Designing a minibinder against Barwin, one substitution at a time

The target is Barwin from Corchorus olitorius, and the sequence used here may represent one domain of the protein. The binding site combines strands with neighboring loops and short helical stretches, offering both nonpolar side chains and exposed backbone groups.

Target sequence: MEKIRMSMILLLGCLVASATAQSASNAKAFWAEFKAKEHHWDLNEVGVYCSQWQVFTDKPLEWRSKYNWTAFCGDVGPVGLEACGRCLNVTNLHDPNGKPVTVRILDMCTIPSLVLERDVFDAMDTPDSQGITIGHLIVSYKFVDCGDYPSIRLYPDE

Starting binder, 65 residues: MKKKKGKLYKLNYKGKVFDIDEEMFGSPSKVMLEVTKNNMDIYVKQGYTPEEAFEKAFEYFKSDQ

Computed backbone of the complex, before any changes:
Amino acid sequence: MEKIRMSMILLLGCLVASATAQSASNAKAFWAEFKAKEHHWDLNEVGVYCSQWQVFTDKPLEWRSKYNWTAFCGDVGPVGLEACGRCLNVTNLHDPNGKPVTVRILDMCTIPSLVLERDVFDAMDTPDSQGITIGHLIVSYKFVDCGDYPSIRLYPDE
Amino acid sequence: MKKKKGKLYKLNYKGKVFDIDEEMFGSPSKVMLEVTKNNMDIYVKQGYTPEEAFEKAFEYFKSDQ
């Protein structure tokens, strides 16, 4: 029982934390023009919230450009610093033929929502452009693993 | 931690300047100011003045809290 207790508690804790990835439905997603690519994916040049911490501004280009960017202040999931660098898989609930998109949180907002890079917003919008017409999409989102791996100090950071 | 304390923020919308108090809007980020202007564009296209559009964009955010 004690041996099973330790293994089951660790497995259940890990599985519950991993299996209970935070998600929400019926959230608003606005747009902004971060222009991250034009700004060479530089967090300071764009002026995003997460640029306040060197751990994010010093990330290599591959990390900074792996996903398009979003601000996040939704009702479910971490916000502010704890949200920085995390990834969301986002689905437009009003476009059943649309593909979900994964974005990285690098900014914060104040009204419960997401704020997507404009190109992501446009790509997720309905064929008849309902989102741009009313100013937001209605989405579901889920926190997902970004697929980031810790670097090993066999080579300099990028 | 936050680099700026509460203050008055300026929103420039097509040459007109609107003041946003941090107490009314929280600590608005650059992106939240941009979203406000994007929503104002929608209201102006509907025939509202910039001043009316600013109030509607602001009230929209307040009502969703």
């Amino acid at each position: 029982m004690e041996k099973i207790r330790m293994s089951m508690i660790l497995l259940l804790g890990c599985l519950v934390a991993s299996a209970t990835a935070q998600s929400a439905s019926n959230a608003k997603a606005f747009w902004a023009e971060f222009k991250a690519k034009e700004h060479h994916w530089d967090l300071n040049e764009v002026g995003v919230y997460c640029s306040q911490w060197q751990v994010f501004t010093d990330k290599p280009l591959e990390w900074r450009s792996k996903y398009n960017w979003t601000a996040f202040c939704g009702d479910v999931g971490p916000v502010g610093l704890e949200a920085c660098g995390r990834c969301l898989n986002v689905t437009n609930l009003h476009d059943p033929n649309g593909k979900p998109v994964t974005v990285r949180i690098l900014d914060m907002c104040t009204i419960p929502s997401l704020v997507l890079e404009r190109d992501v917003f446009d790509a997720m919008d309905t064929p008849d452009s309902q989102g741009i017409t009313i100013g937001h999409l209605i989405v579901s989102y889920k926190f997902v693993d970004c697929g980031d791996y810790p670097s090993i100090r066999l080579y300099p950071d990028e | 931690m936050k680099k700026k304390k509460g203050k008055l923020y300026k929103l420039n919308y097509k040459g007109k300047v609107f003041d946003i108090d941090e107490e009314m809007f929280g600590s608005p980020s650059k992106v939240m100011l941009e979203v406000t202007k994007n929503n104002m564009d929608i209201y102006v296209k509907q025939g509202y003045t910039p001043e009316e559009a600013f109030e509607k964009a602001f009230e929209y955010f307040k009502s969703d809290q």

All structures and outcomes here come from computational prediction, and none has been measured in an assay.

At the start, the binder's first helix makes most of the contacts. Its Val31 rests against target Phe34, Asp107 and Val115, its Met32 against target Cys109 and Ile111, and its Val35 against target Phe30 and Val115. Binder Ser29, Lys30, Glu34 and Asn38 form hydrogen bonds to the target backbone, while Tyr60 and Phe61 in the second helix lean on target Phe30. Each step makes one substitution in the binder and is compared with the current lead, the best design up to that point.

1. What would you expect if M32Q were applied to the starting binder? Expect stronger predicted binding. In the binder's first helix, Met32 makes only nonpolar contact with target Cys109 and Ile111. Glutamine has a similar reach but ends in an amide, which lets it hydrogen-bond to the backbone of target Thr110 and Ile111 while lying against both. Giving this loop's exposed backbone a polar partner plausibly accounts for the gain. M32Q is carried forward.

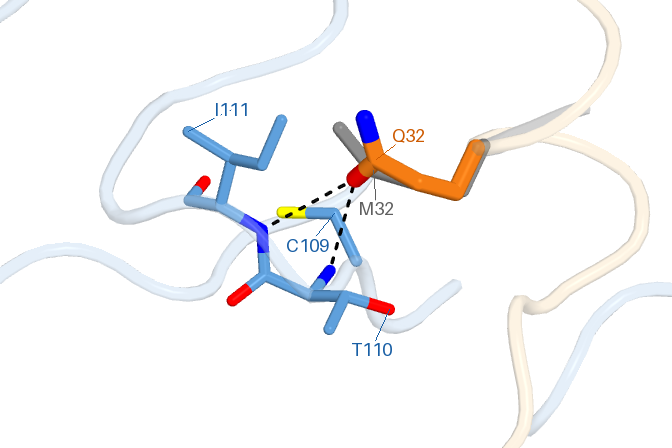
M32Q beside target Cys109, Thr110 and Ile111, with the old side chain in gray, the new one in orange and the target's residues in blue. These views use one predicted model apiece and draw its polar contacts as dashes; only those that persist from model to model count as bonds in the text.

2. Is it fair to say that the Q32L variant outperforms the current lead? No, it is predicted to underperform by a wide margin. Leucine cannot make the glutamine's hydrogen bonds and only grazes target Thr110. Binder Ser29 also loses its bond to the backbone of target Met108, and binder Val31 loses touch with target Cys109. Methionine is nonpolar too yet nestles against this loop, so leucine's shorter, branched shape may be part of the problem. Gln32 stays.

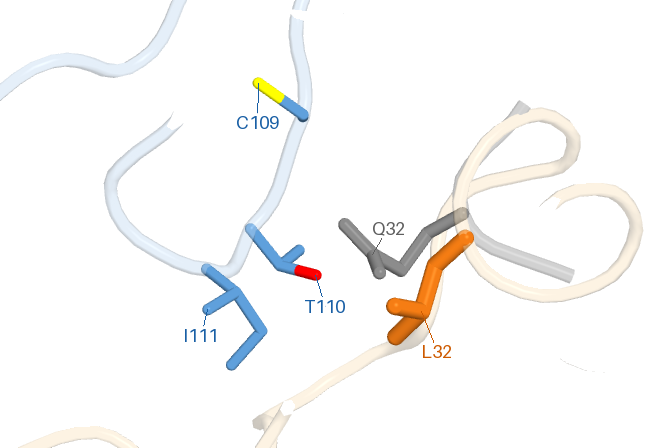
Q32L with target Cys109, Thr110 and Ile111.

3. Is Q32R harmful or helpful to the complex? Very harmful, according to the model. Arginine has hydrogen-bond donors to spare, but it reproduces none of the glutamine's bonds and merely brushes target Thr110. A new contact between binder Phe61 and target Phe30 does not compensate. The long, charged side chain apparently fails to settle against the loop, which suggests that polarity is of little use here without a suitable shape. The substitution is dropped.

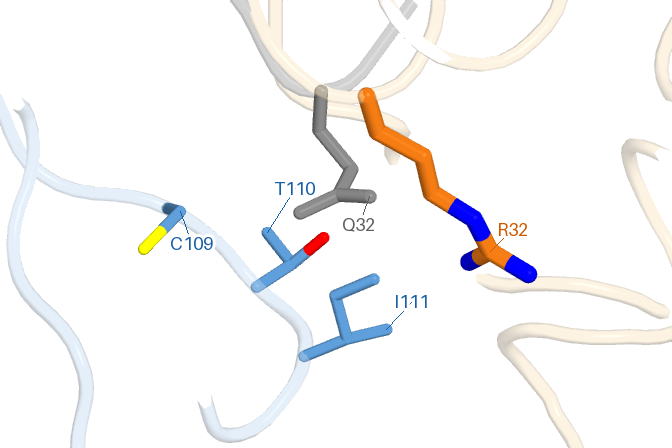
Q32R alongside target Cys109, Thr110 and Ile111.

4. Is the Y60H variant a poorer binder than the current lead? No, it is predicted to be equivalent. In the current lead, Tyr60 of the binder's second helix lies against target Ile111. The smaller, more polar histidine gives up that contact and makes only a glancing one with target Lys28. The tyrosine's packing therefore seems to contribute little at this stage. With nothing gained, Tyr60 is retained.

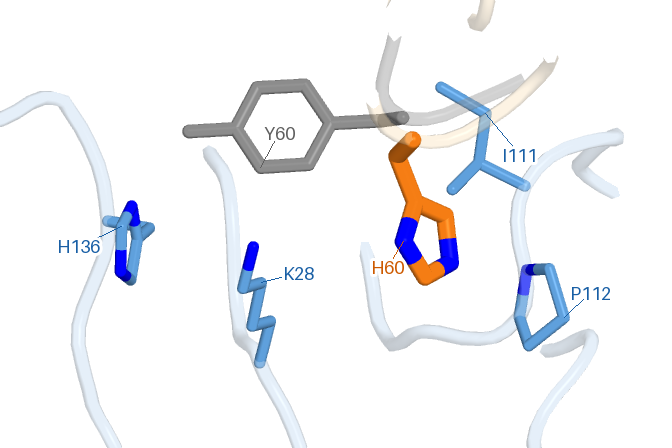
Y60H among target Lys28, Ile111, Pro112 and His136.

5. What should happen if N39S is introduced? Expect roughly unchanged binding in the model. Binder Asn39, farther along the first helix, sits at the very edge of contact with target Phe30 and Gly135. Serine is shorter and has no lasting contact with the target at all. Removing so marginal an interaction appears to cost nothing, and the current lead stands.

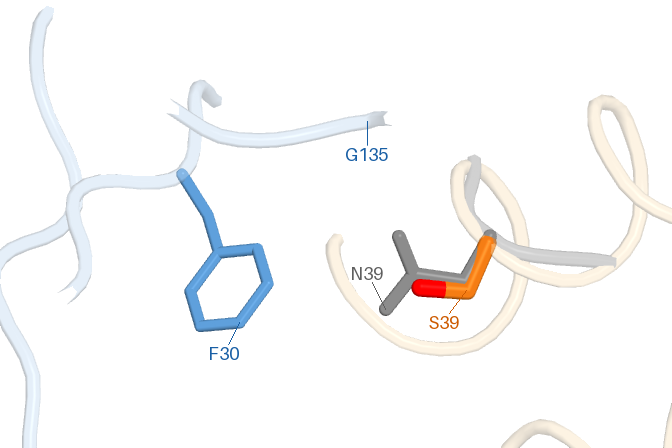
N39S near target Phe30 and Gly135.

6. Does the N39Q variant outperform the current lead? Yes, it is predicted to bind more strongly. Glutamine carries the same amide as asparagine one carbon farther out, and it now hydrogen-bonds to the backbone of target Ile134. Other contacts adjust as well: binder Phe25 meets target Ile111, binder Tyr60 bonds to target His136, and binder Gln32 exchanges its packing on target Thr110 for an additional hydrogen bond to that residue. The extra reach is a likely cause of the gain, perhaps helped by these adjustments. N39Q joins M32Q in the current lead.

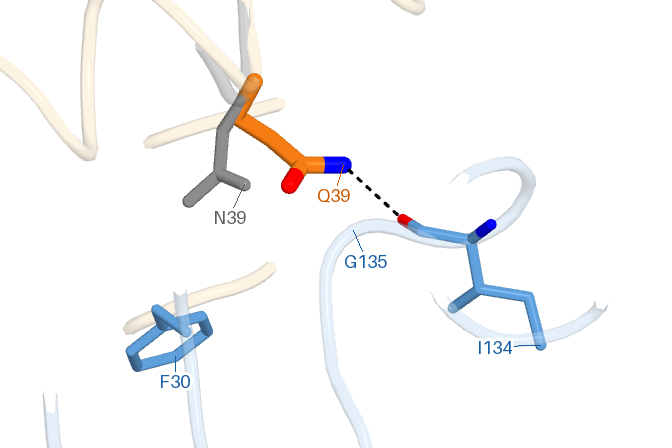
N39Q with target Phe30, Ile134 and Gly135.

7. Does Q32D help or harm the complex? Neither; the predicted effect is roughly neutral. Aspartate gives up the glutamine's contacts with target Ile111, but it keeps hydrogen bonds to target Thr110, including its backbone, and fits against both Cys109 and Thr110. Binder Val31 slips away from target Cys109. Unlike leucine and arginine, this short acidic residue stays engaged with the loop, which may explain why it is tolerated. Gln32 remains.

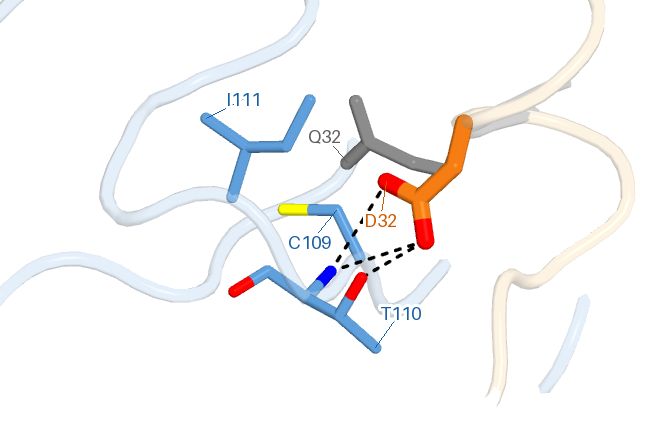
Q32D next to target Cys109, Thr110 and Ile111.

8. Is the V35S variant a poorer binder than the current lead? Yes, a much poorer one in the prediction. Val35, in the binder's first helix, covers the nonpolar side chains of target Phe30 and Val115. Serine instead bonds to the backbone of target Trp31 and touches target Ala32, and the binder shifts its position. Binder Val31 loses target Cys109 and Val115, while binder Ser29 switches its hydrogen bond from the backbone of target Met108 to Asp107. Binder Gln32 and Gln39 pick up contacts with target Cys109 and Phe30, respectively, without rescuing the result. The valine appears to be a hydrophobic anchor that a small polar group cannot replace, and it is kept.

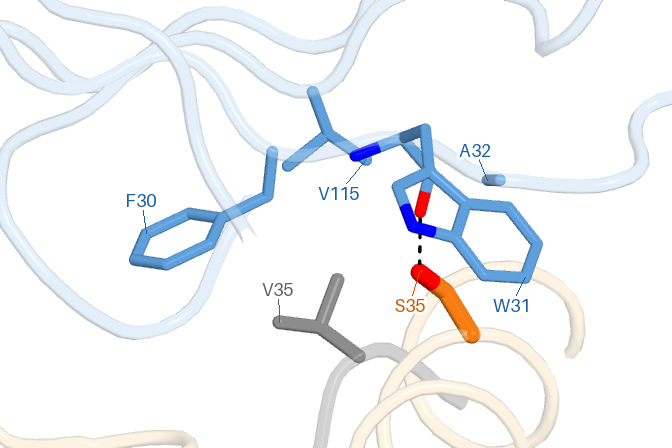
V35S among target Phe30, Trp31, Ala32 and Val115.

9. What would you expect from K30R? Expect about the same predicted binding. Lys30, at the start of the binder's first helix, hydrogen-bonds to the backbone of target Val46. Arginine bonds to the backbone of neighboring Gly47 instead and adds a salt bridge with target Asp107. Meanwhile, binder Val31 loses target Cys109, and binder Gln32 trades one hydrogen bond to target Thr110 for packing. The salt bridge brings no net benefit, perhaps because pairing charges means giving up favorable contact with water. Lys30 stays.

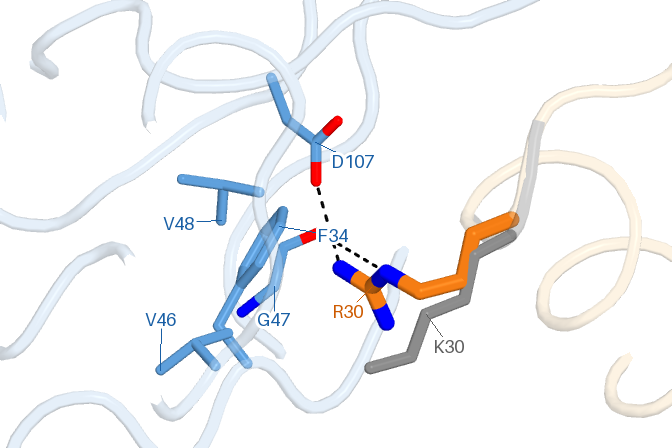
K30R with target Phe34, Val46, Gly47 and Asp107.

10. Is it fair to say that Q32M outperforms the current lead? No, their predicted performance is on par. Methionine returns to its original place against target Cys109 and Ile111, and the glutamine's hydrogen bonds disappear. Step 1 favors glutamine in this same comparison, but the binder now also carries Gln39. The advantage at position 32 thus seems to depend on the rest of the design, and good packing can evidently stand in for the hydrogen bonds. The current lead keeps Gln32.

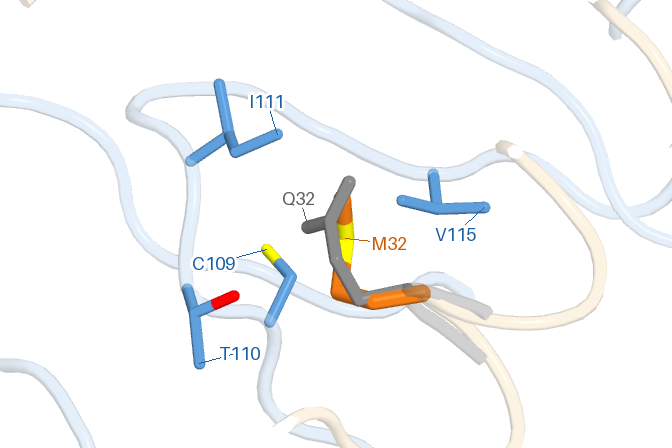
Q32M beside target Cys109, Thr110, Ile111 and Val115.

11. Is E34D helpful or harmful? Neither, as modelled. Glu34 in the binder's first helix touches target Ala32 and hydrogen-bonds to the backbone of target Glu33. Aspartate has the same charge but is one carbon shorter, and it holds neither contact. Since the outcome hardly moves, those interactions are probably dispensable. The substitution is not adopted.

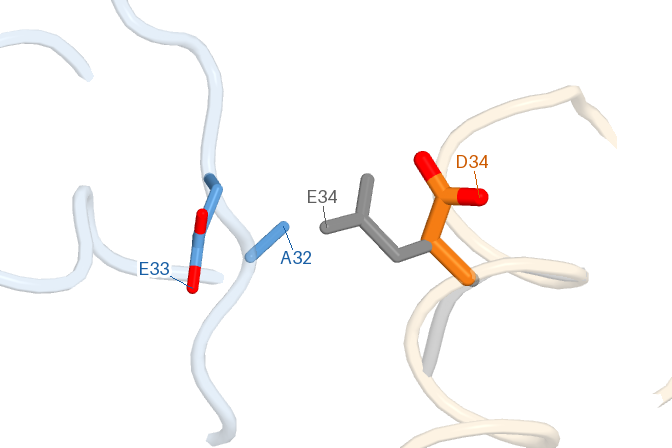
E34D near target Ala32 and Glu33.

12. Does Q39K make a poorer binder than the current lead? No, it makes an equivalent one in the prediction. Lysine preserves the hydrogen bond to the backbone of target Ile134, and the binder's terminal Gln65 gains a contact with target Ile111. Glutamine and lysine both make the Ile134 bond, whereas the shorter asparagine and serine do not. Position 39 therefore seems to need a donor with enough reach, whether charged or neutral. Gln39 is retained.

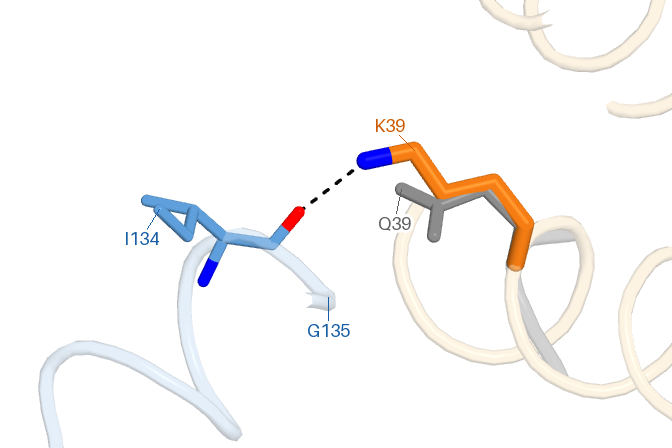
Q39K with target Ile134 and Gly135.

13. What happens if V31T is applied to the binder? Expect little change in predicted binding. Val31, in the first helix, nestles among target Phe34, Asp107, Cys109 and Val115. Threonine has nearly the same shape, with a hydroxyl in place of one methyl group. Of the valine's packing it keeps only that on target Val115, but it forms a hydrogen bond to target Asp107. The polar gain may offset the nonpolar loss at this chemically mixed spot. Val31 stays.

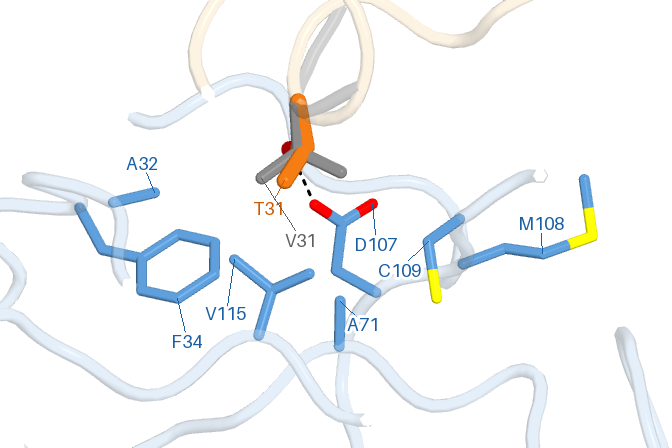
V31T among target Phe34, Asp107, Cys109 and Val115.

14. Does the Q32H variant outperform the current lead? No, it is predicted to underperform. Histidine still leans on target Ile111 but makes none of the glutamine's hydrogen bonds, perhaps because its rigid ring cannot aim its nitrogens at the loop. Across the variants at this position, glutamine, aspartate and methionine each engage two residues of the target loop, histidine engages one, and leucine and arginine scarcely meet it. Overall fit to the loop seems the best guide. The substitution is rejected.

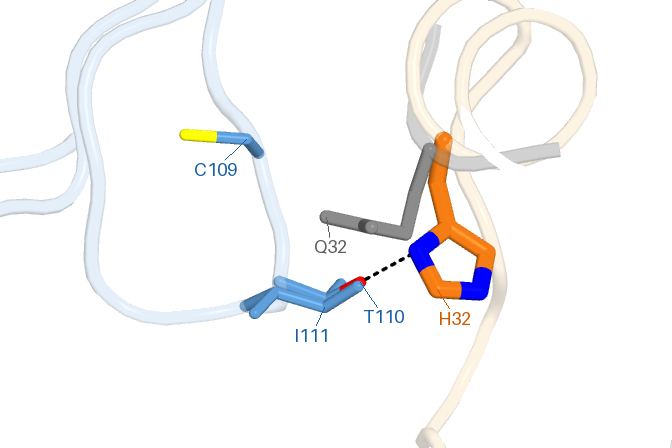
Q32H against target Cys109, Thr110 and Ile111.

15. Is E34F harmful or helpful to the complex? Harmful, the model predicts. The new phenylalanine keeps the contact with target Ala32 but cannot bond to the backbone of target Glu33, and binder Gln32 loses a hydrogen bond to target Thr110. These losses do not fully explain the result, since each occurs without penalty in step 11 or step 9. A bulky nonpolar ring may simply be a poor match beside the target's acidic Glu33. Glu34 is kept.

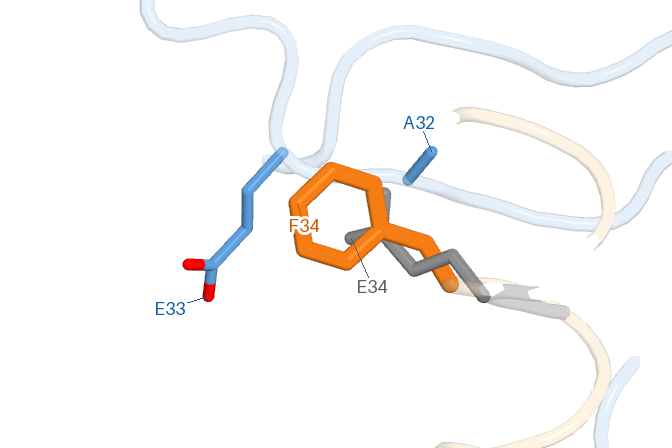
E34F beside target Ala32 and Glu33.

16. Is the K30I variant a poorer binder than the current lead? No, the two are computed to be about equal. Isoleucine loses the lysine's bond to the backbone of target Val46 and finds no stable partner. Nearby, the backbone of binder Ser29 gains a hydrogen bond to target Thr110, and binder Gln32 swaps one bond to that residue for packing. With lysine, arginine and isoleucine all performing alike, position 30 appears to contribute little. The current lead is unchanged.

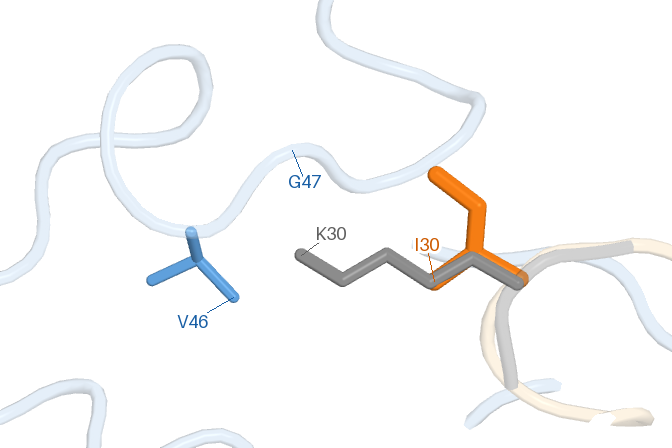
K30I near target Val46 and Gly47.

17. What would you expect if V31L were introduced? Expect predicted binding to stay roughly level. The larger leucine still contacts target Phe34, Asp107 and Val115, though not Cys109. Binder Ser29 loses its bond to the backbone of target Met108, and binder Gln32 loses its bonds to the backbone of target Thr110 and Ile111. The contacts do not show why this costs so little, although valine, threonine and leucine all preserve the packing on target Val115. Val31 remains.

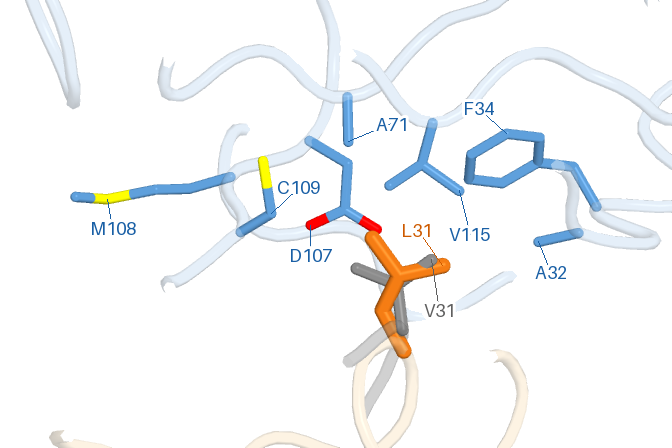
V31L among target Phe34, Asp107, Cys109 and Val115.

18. Is it fair to say that T36A outperforms the current lead? Yes, it is predicted to bind better. Neither threonine nor alanine at this position in the binder's first helix makes sustained contact with the target, so the contacts offer no explanation. Alanine generally favors a helix more than the beta-branched threonine does, and it may steady the segment that presents binder Val35 and Gln39, though that is only an inference. T36A is carried forward.

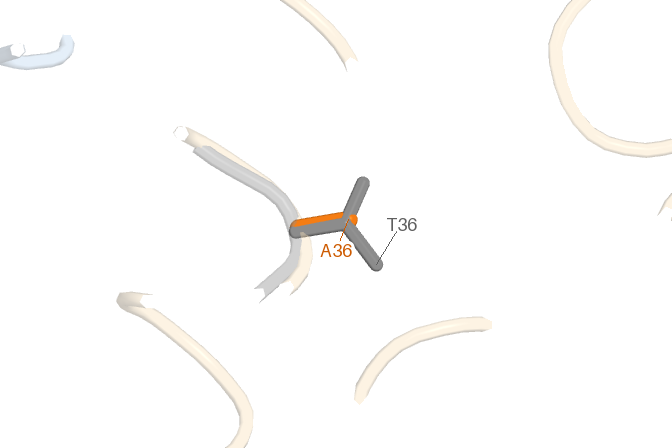
T36A, with no target residue close enough to be drawn.

19. Does E23Y help or harm the complex? Neither; the prediction is about the same. Position 23 lies in a binder loop, where neither glutamate nor tyrosine has a lasting contact with the target. Binder Ser29 loses its bond to the backbone of target Met108, with no evident penalty. An aromatic ring seems to add nothing where it has no surface to rest on, and Glu23 stays.

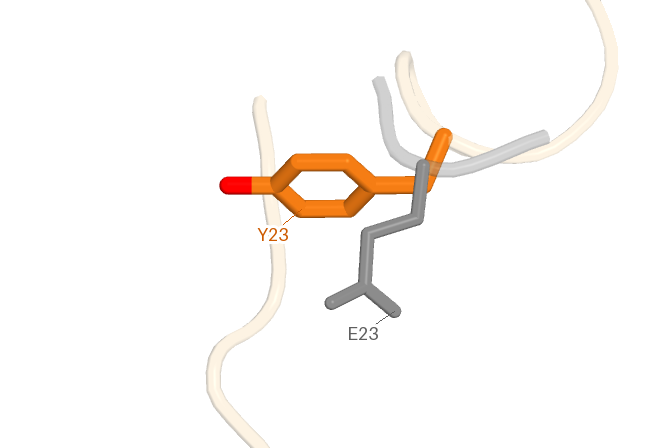
E23Y, with no target residue near enough to appear.

The best design overall carries M32Q, T36A and N39Q. It is predicted to bind far better than the starting binder, and its interface is modelled with confidence.

Final sequence: MKKKKGKLYKLNYKGKVFDIDEEMFGSPSKVQLEVAKNQMDIYVKQGYTPEEAFEKAFEYFKSDQ

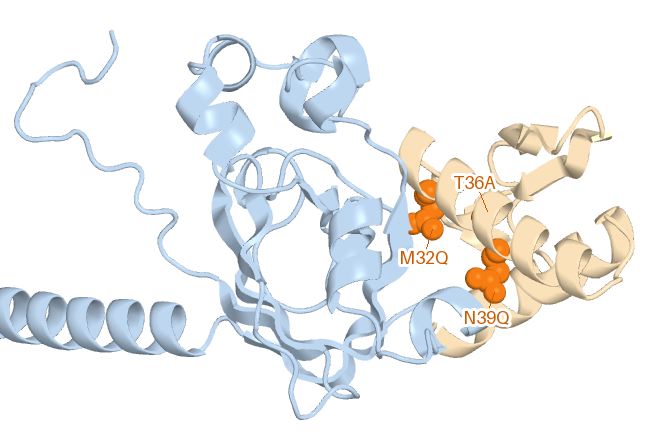
The whole final complex, with the target in pale blue, the binder in pale orange and the side chains that differ from the start as orange spheres.

For this target, the predictions favor a helix with a nonpolar center and well-fitted polar groups on either side. Binder position 35 is best kept as a hydrophobic residue such as valine, covering target Phe30 and Val115. Position 31 also rests on target Val115 and accepts valine, threonine or leucine. Position 32 needs a side chain that fits the target loop from Cys109 to Ile111: glutamine serves well, and aspartate or methionine matches it once Gln39 is present. Position 39 benefits from a long hydrogen-bond donor, glutamine or lysine, that reaches the backbone of target Ile134. Alanine is preferred over threonine at position 36, possibly for the sake of the helix itself.

Around this core, binder Asn38 bonds to the backbone of target Trp31, Phe25 rests on target Ile111, Phe61 rests on target Phe30, and Asp64 forms a salt bridge with target Lys28, although no substitution tests their importance. Binder positions 23, 30 and 60 tolerate the changes tried, as does position 34 when it stays acidic. The predictions argue most strongly against serine at position 35 and leucine or arginine at position 32, and also against histidine at 32 and phenylalanine at 34.